Client: A lone tryptophan sits near one end of this mostly helical site, followed by leucines and arginines. The target is a bacterial co-chaperone DjlA N-terminal domain-containing protein.

Target sequence: MIGWLEALKNRLEQERVVRLVANDAALTAELLLLFRVILADGEVEERELEAFRRVCRESFGIEPDAMDGVYRYLQDFAYETSASQATSVFADLPIERRQTLLDHMIEIAGADRDIDPREEKFVKRVADMLDFEIKSNEAG

Starting minibinder: SPSIDEQYRNFLIDLAIILIKALREMIKSGSDEDDIDEVTDFLIEVLRELREFQREMAEKRRRAQ

Co-folded model of the target and the binder:
Amino acid sequence: MIGWLEALKNRLEQERVVRLVANDAALTAELLLLFRVILADGEVEERELEAFRRVCRESFGIEPDAMDGVYRYLQDFAYETSASQATSVFADLPIERRQTLLDHMIEIAGADRDIDPREEKFVKRVADMLDFEIKSNEAG
Amino acid sequence: SPSIDEQYRNFLIDLAIILIKALREMIKSGSDEDDIDEVTDFLIEVLRELREFQREMAEKRRRAQ
Repeated sequence: MIGWLEALKNRLEQERVVRLVANDAALTAELLLLFRVILADGEVEERELEAFRRVCRESFGIEPDAMDGVYRYLQDFAYETSASQATSVFADLPIERRQTLLDHMIEIAGADRDIDPREEKFVKRVADMLDFEIKSNEAG
Repeated sequence: SPSIDEQYRNFLIDLAIILIKALREMIKSGSDEDDIDEVTDFLIEVLRELREFQREMAEKRRRAQ
């Protein structure tokens, strides 16, 4: 395959994923909250990014080669949506969906062994809004 | 700023224009026929995507009324 053509095909796939995410309010809100865990301490850790990519692929079917589109969309969206607005989307969802959000946040926050206090504070704030306690490294 | 749907429409149009210009240059320069076919196939895919997008937007408008 021609190299520049492959790049354009990848770009179309990125835009398809961005559009699908943007048209799903619950998915957009979840991805925004997960991305904000990574940004909570002002430093981006590689293990947290890998955990985020893993969650996207395994839980949402977003392949790694579309992730650049997701990052662009979330950065733009972050200026327009607060964490409390994103969390409020989950208030009307089944409790399983809310628990899944918190499980994903904890997985990302714990990816580098030590949870940063700013990440812990953010995750606890979301849990308080959803009336859940934070569960760290829980066996089931 | 433009909606996500408007941004996507504009992206598809821009992509089609890029591919048309690339095909014209490839034909003019005598590029390999298999390479021209690959780019042509992708252009057709993009144009089909744009047509399907227009149908989706028309259906969305009917449901909003």

Consultant: The binder meets that site with two helices. The structures and binding effects here may be plausible, but they are predictions, not measurements.

Client: The first round gives the binder leucine in place of Asp5, leucine in place of Glu38 and glutamine in place of Glu45. Asp5 forms a salt bridge with target Arg19, Glu45 forms one with Arg16, and Glu38 grazes the target's Met1, Ile2 and Leu5. What happens?

Consultant: A large predicted loss, with no reliable placement on the target. Removing two salt bridges is a plausible cause, though the swaps cannot be separated. The start remains the running best.

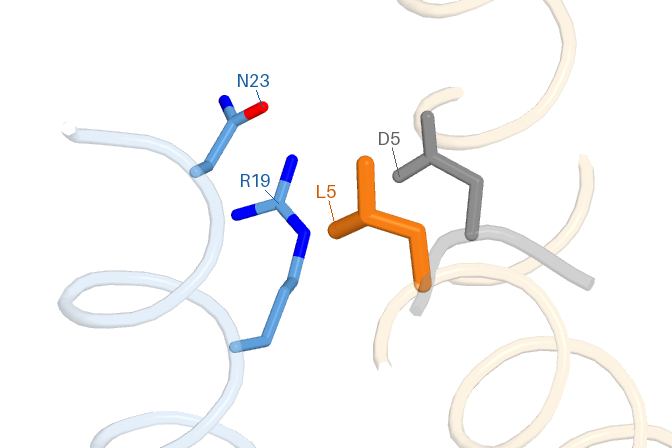
Leucine in place of Asp5 near target Arg19 and Asn23, with the old side chain gray, the new one orange and target residues blue. Only one of the repeated predictions is pictured each time, with dashes for its possible hydrogen bonds; the text counts only contacts that most of the models share.

Client: What about tryptophan in place of Leu15 and isoleucine in place of Leu19, both on the first helix? Leu15 rests against target Leu8, while Leu19 brushes target Trp4, Leu5 and Leu8.

Consultant: That is inferior by the score. Both new residues contact target Leu8, but binder Ile4 loses target Arg19 and binder Val39 loses target Leu5. Despite new contacts elsewhere, the altered shapes may disturb the fit.

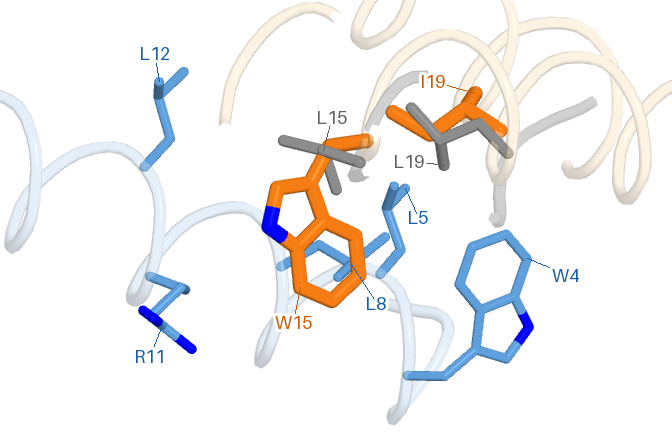
Tryptophan in place of Leu15 and isoleucine in place of Leu19, near target Trp4, Leu5 and Leu8.

Client: On the second helix, Phe42 lies against target Leu5, Leu8, Lys9 and Leu12, and Glu56 pairs with target Arg19. How does aspartate in place of Phe42 fare, with threonine in place of Glu56?

Consultant: It is far inferior by the score, and no dependable pose emerges. A charge probably suits that leucine patch poorly, and threonine cannot keep the salt bridge.

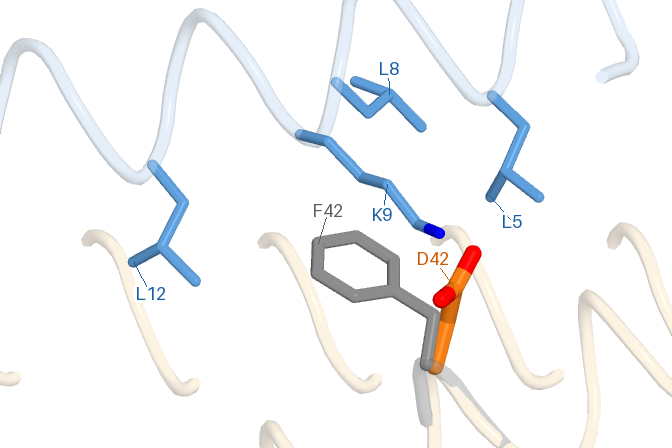
Aspartate in place of Phe42, overlaid on the earlier pose beside target Leu5, Leu8, Lys9 and Leu12.

Client: Next comes phenylalanine in place of Tyr8, with valine in place of Phe53. Tyr8 touches target Glu15, Arg16 and Arg19, and Phe53 also meets Arg19.

Consultant: This brings a predicted gain, and both swaps enter the running best. Phe8 keeps the tyrosine's partners and adds target Leu12, which binder Leu15 now reaches too. Val53 still meets Arg19. Dropping the hydroxyl may let the ring settle nearer the leucine, though either swap could be responsible.

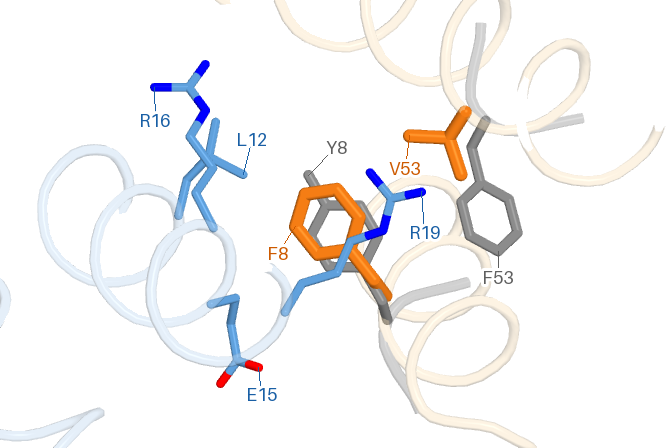
Phenylalanine in place of Tyr8 and valine in place of Phe53, with target Leu12, Glu15, Arg16 and Arg19.

Client: In that design, Asp35 contacts target Ile2 and Glu38 contacts target Met1. What of arginine in place of Asp35 and phenylalanine in place of Glu38?

Consultant: The predicted loss is large, and the binder's position becomes uncertain. Two bulkier residues may crowd the start of the target chain, and losing acids may be costly near a positively charged site.

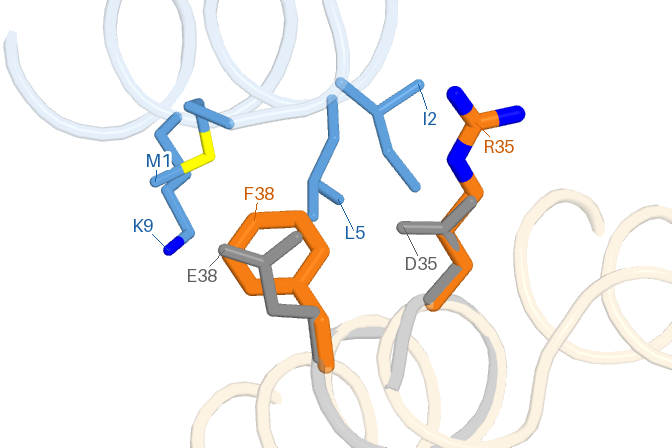
Arginine in place of Asp35 and phenylalanine in place of Glu38, overlaid on the earlier pose near target Met1 and Ile2.

Client: Another round has tyrosine in place of Phe11, glutamate in place of Arg48 and glutamine in place of Glu52. Only Phe11 has steady target partners: Arg11, Leu12 and Glu15.

Consultant: The result is superior by the score, so all three carry forward. Tyr11 keeps the same partners and the other two still have none, leaving the gain unexplained by contacts. A more negative binder might suit the target's arginines.

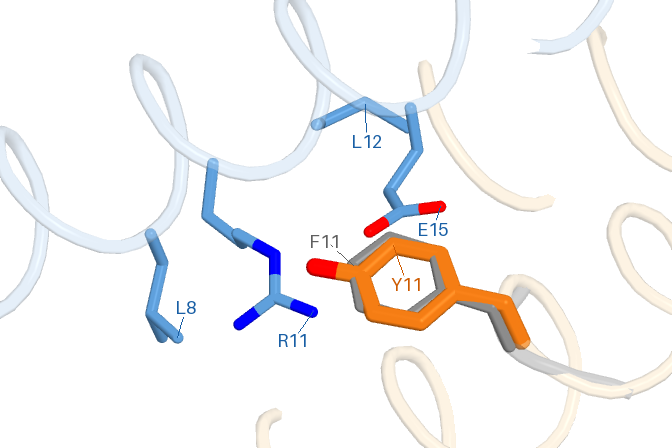
Tyrosine in place of Phe11, beside target Arg11, Leu12 and Glu15.

Client: And leucine in place of Phe42, with aspartate in place of Glu49? The ring covers the target's leucine patch, and Glu49 pairs with target Arg16.

Consultant: Far inferior to the running best by the score, without a trustworthy pose. Both swaps keep their general chemistry but shrink, so coverage or reach may be what is missing.

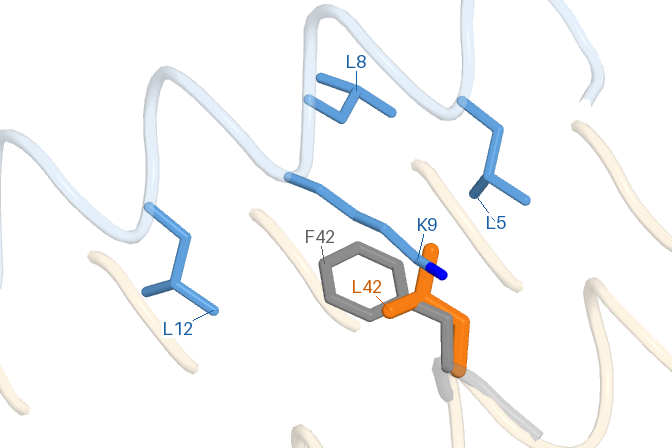
Leucine in place of Phe42, overlaid on the earlier pose against target Leu5, Leu8, Lys9 and Leu12.

Client: Binder Ile4 touches target Arg19 and Ala22, while Phe8 spans target Leu12, Glu15, Arg16 and Arg19. What follows from aspartate in place of Ile4 and glutamate in place of Phe8?

Consultant: A large predicted loss, with no settled arrangement. Although arginines are close, these positions probably need to cover the nonpolar parts of the target's side chains. Target Glu15 may also repel the new acids.

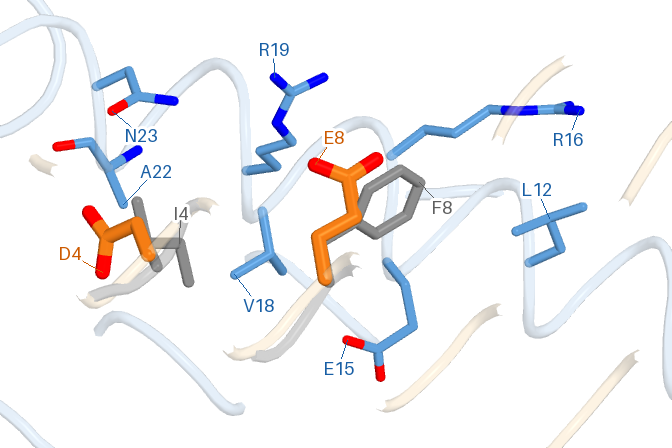
Aspartate in place of Ile4 and glutamate in place of Phe8, overlaid on the earlier pose near target Glu15, Arg16, Arg19 and Ala22.

Client: How about methionine in place of Phe8 and phenylalanine in place of Leu19? Phe8 lies along target Arg16 and Arg19, whereas Leu19 only skims the area around target Trp4.

Consultant: By the score it is far inferior, and its contacts are uncertain. Flexible methionine may be a poor substitute for a flat ring, or the new ring at 19 may lack room.

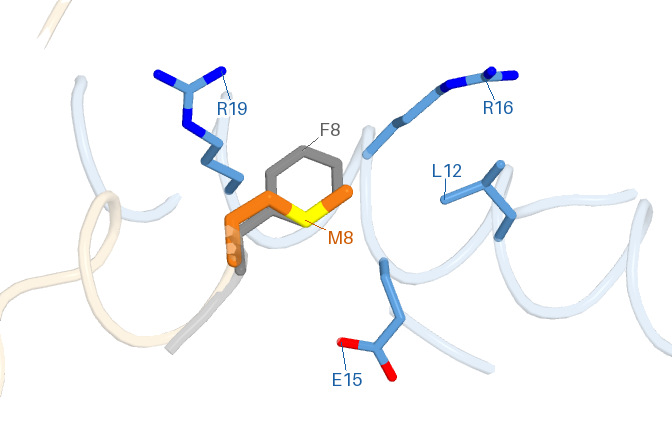
Methionine in place of Phe8, overlaid on the earlier pose with target Leu12, Glu15, Arg16 and Arg19.

Client: Now take methionine in place of Ile4, glutamine in place of Lys21 and aspartate in place of Glu38. Ile4 meets target Arg19 and Ala22, Lys21 has no steady partner, and Glu38 grazes the target's first residues.

Consultant: Together they give a large predicted loss and no convincing pose. The old contacts do not explain so much damage from such mild swaps.

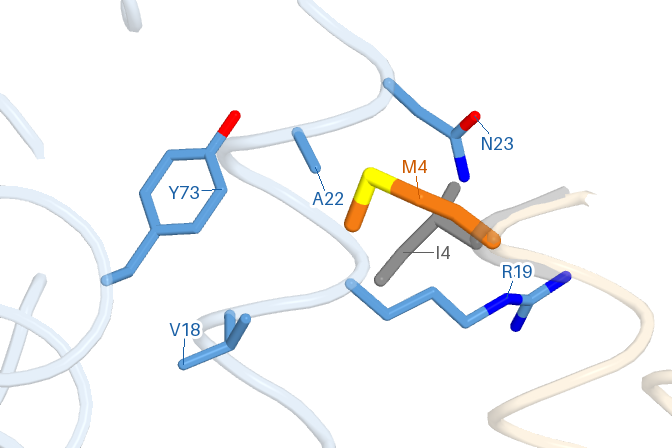
Methionine in place of Ile4, overlaid on the earlier pose near target Arg19, Ala22 and Tyr73.

Client: What does glycine in place of Phe8 do, alongside tyrosine in place of Glu38? Phe8 reaches from target Leu12 to Arg19, while Glu38 lightly touches target Met1, Ile2 and Leu5.

Consultant: The design is far inferior by the score and cannot be placed reliably. Glycine removes the side chain and tends to loosen helices, either of which could contribute.

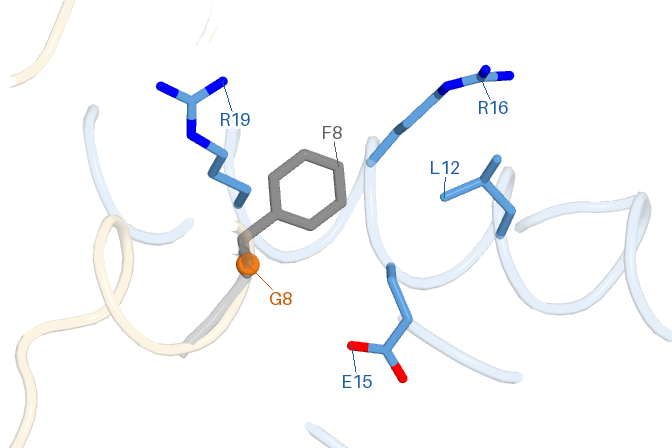
Glycine in place of Phe8, overlaid on the earlier pose beside target Leu12, Glu15, Arg16 and Arg19.

Client: And valine in place of Phe8, at that same stretch, with glycine in place of Asp35, the neighbor of target Ile2?

Consultant: Again the predicted loss is large, with no clear binding geometry. Valine is probably too short to span the ring's partners, and glycine may fray the second helix.

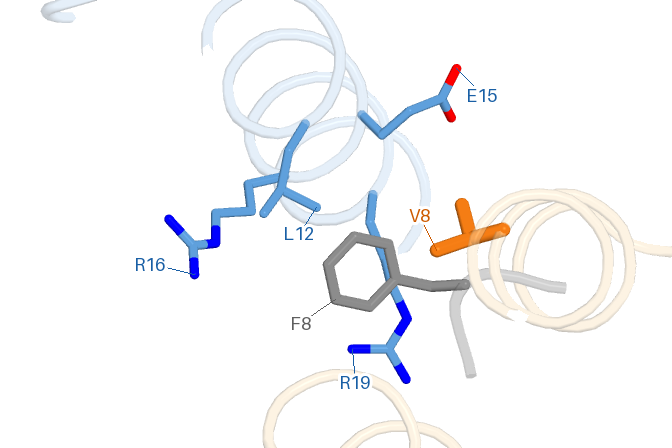
Valine in place of Phe8, near target Leu12, Glu15, Arg16 and Arg19.

Client: Binder Phe8 and Phe42 both touch target Leu12. What happens with serine in place of Phe8 and proline in place of Phe42?

Consultant: That pair is far inferior by the score, leaving no credible pose. Two broad nonpolar contacts are presumably gone, and proline may also kink the second helix.

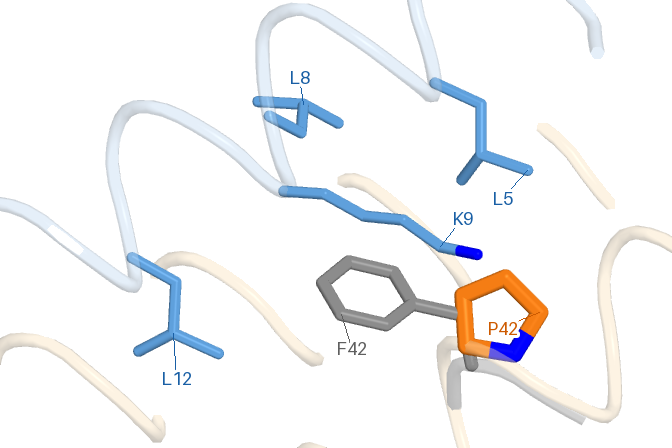
Proline in place of Phe42, overlaid on the earlier pose by target Leu5, Leu8, Lys9 and Leu12.

Client: The next round puts phenylalanine in place of Tyr11 and alanine in place of Ser31. Tyr11 contacts target Arg11, Leu12 and Glu15, while Ser31 sits in the loop without a steady partner.

Consultant: It is about level by the score, so the running best keeps Tyr11 and Ser31. Phe11 meets the same target residues. The hydroxyl seems to matter little, which hints that the earlier gain owed something to the swaps at 48 and 52.

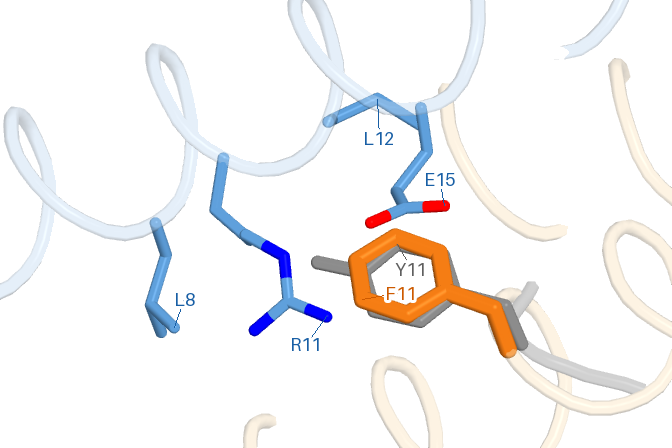
Phenylalanine in place of Tyr11, beside target Arg11, Leu12 and Glu15.

Client: What about glutamine in place of Phe8 and tyrosine in place of Glu45? Both old residues meet target Arg16, the ring by packing and the acid through a salt bridge.

Consultant: A predicted loss. Gln8 retains target Glu15 and Arg19 but loses Leu12 and Arg16. Tyr45 gives up the salt bridge and leans on target Leu12, as does the binder's own Leu12. That new packing may partly compensate for the missing ring.

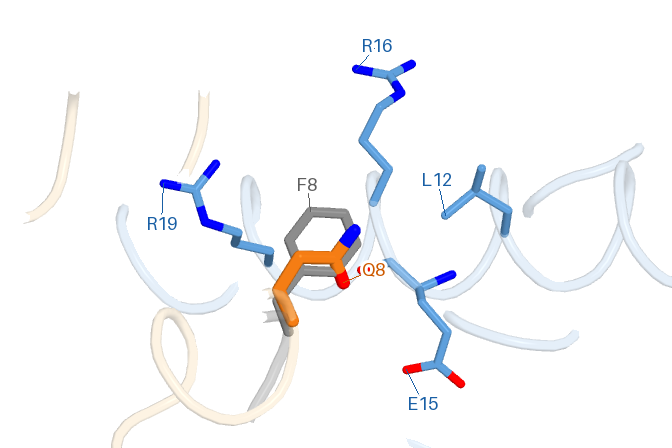
Glutamine in place of Phe8, with target Leu12, Glu15, Arg16 and Arg19.

Client: Then there is glutamate in place of Ile4, aspartate in place of Glu49 and threonine in place of Lys60. On the target, the old residues respectively cover Arg19 and Ala22, pair with Arg16, and hydrogen-bond to Asn23.

Consultant: This is far inferior by the score, with its placement unresolved. All three interactions may suffer, since a nonpolar residue becomes charged and two polar ones lose reach.

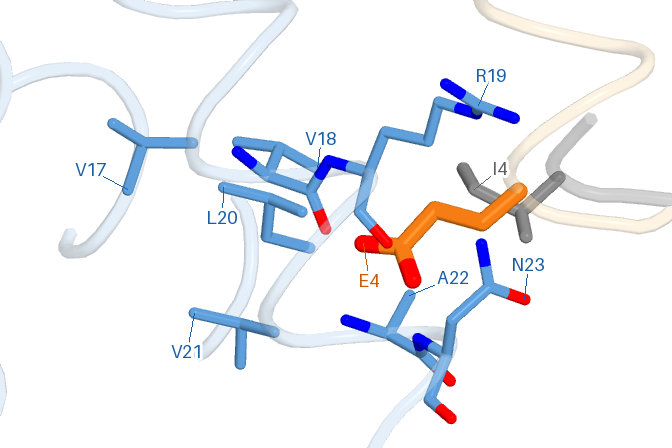
Glutamate in place of Ile4, overlaid on the earlier pose near target Arg19, Ala22 and Asn23.

Client: How do tyrosine in place of Ile4, methionine in place of Tyr11 and isoleucine in place of Leu19 fare? Ile4 sits on target Arg19 and Ala22, Tyr11 on target Arg11, Leu12 and Glu15, and Leu19 makes only glancing contact.

Consultant: They are inferior by the score. Tyr4 adds target Val18 and a hydrogen bond to Glu15, but Met11 keeps only Glu15, and Ile19 just brushes target Leu8. Binder Met26 and Val39 also lose target Trp4 and Leu5, respectively. The lost packing probably outweighs the additions.

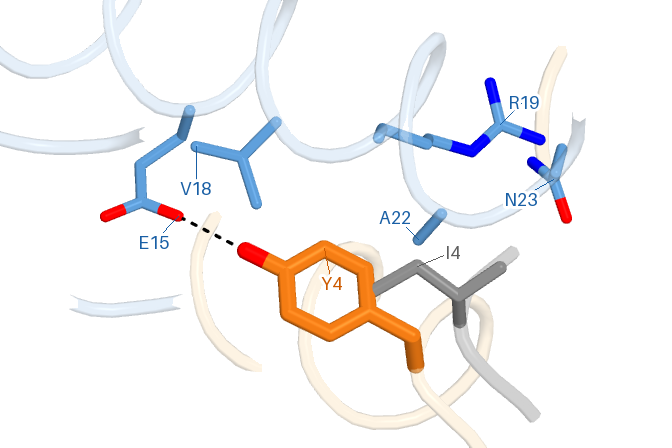
Tyrosine in place of Ile4, near target Glu15, Val18, Arg19 and Ala22.

Client: Consider isoleucine in place of Ala22, glutamine in place of Phe42 and tryptophan in place of Glu45. Ala22 sits against target Trp4, Phe42 covers the leucine patch, and Glu45 pairs with target Arg16.

Consultant: The round ends in a large predicted loss and an uncertain pose. Crowding at Trp4, a polar group on the leucines and a missing salt bridge are all possible causes.

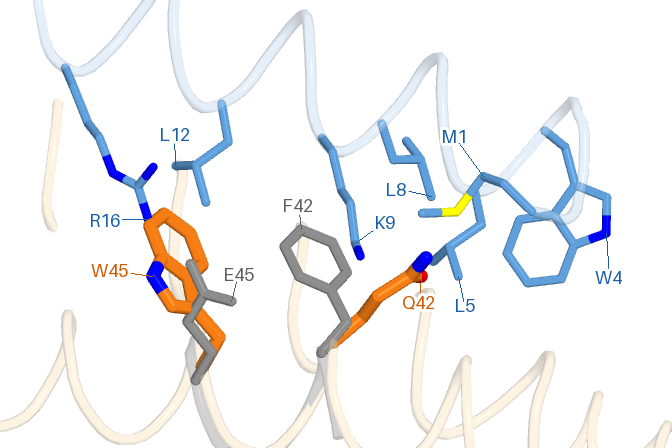
Glutamine in place of Phe42 and tryptophan in place of Glu45, overlaid on the earlier pose near target Leu5, Leu8, Leu12 and Arg16.

Client: And phenylalanine in place of the binder's Leu12, with tryptophan in place of Asp35? That leucine hardly reaches the target's Leu12, and Asp35 rests on target Ile2.

Consultant: Far inferior by the score, with no firm placement. The larger rings may not fit, whether against the target or within the binder.

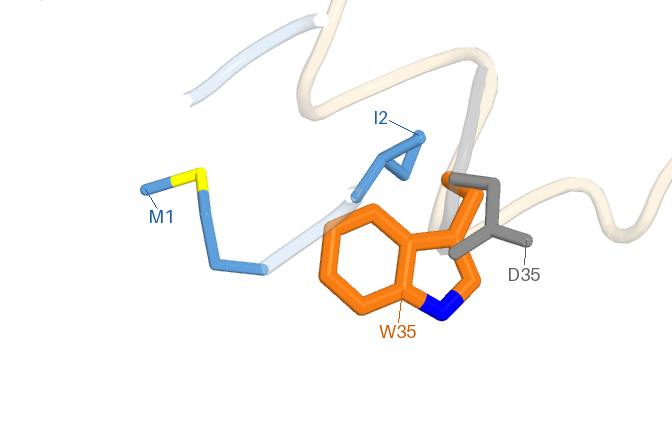
Tryptophan in place of Asp35, overlaid on the earlier pose beside target Met1 and Ile2.

Client: Which design comes out best overall?

Consultant: The one from the sixth round, carrying Phe8, Tyr11, Glu48, Gln52 and Val53. It is far superior to the start by the score, although confidence in its predicted interface is only moderate.

Final sequence: SPSIDEQFRNYLIDLAIILIKALREMIKSGSDEDDIDEVTDFLIEVLEELRQVQREMAEKRRRAQ

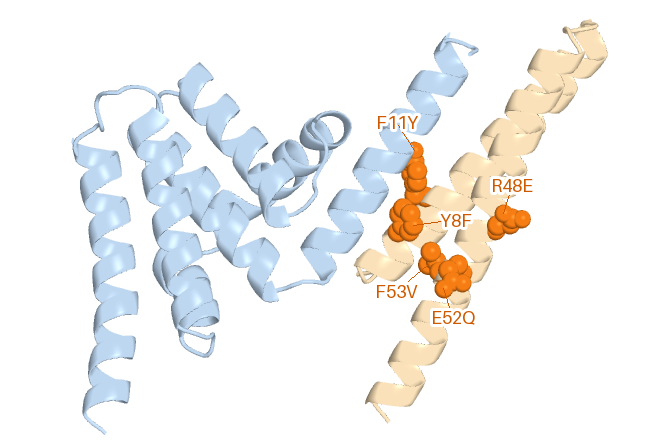
The whole final complex, with the target pale blue, the binder pale orange and side chains that differ from the start as orange spheres.

Client: So what does this target want from a binder?

Consultant: The predictions favor aromatic rings along its helix: binder Phe42 over target Leu5, Leu8 and Leu12, Phe8 between target Leu12 and Arg19, and either tyrosine or phenylalanine at binder position 11. Nonpolar binder residues extend that surface, with Ile4 on target Arg19 and Ala22, Leu15 on the leucines, and Ala22, Met26 and Val39 around target Trp4.

Alongside this core, the favored design pairs binder Glu45 and Glu49 with target Arg16, and Asp5 and Glu56 with target Arg19. It also keeps Asp35 by target Ile2 and Lys60 by target Asn23.

The predictions disfavor nonaromatic residues at binder positions 8 and 42, acids at 4, removing or shortening the salt-bridging acids, and added bulk at 15, 19 or 35. Every round combines swaps, so these preferences are inferences, best supported where they recur, as at 8 and 42.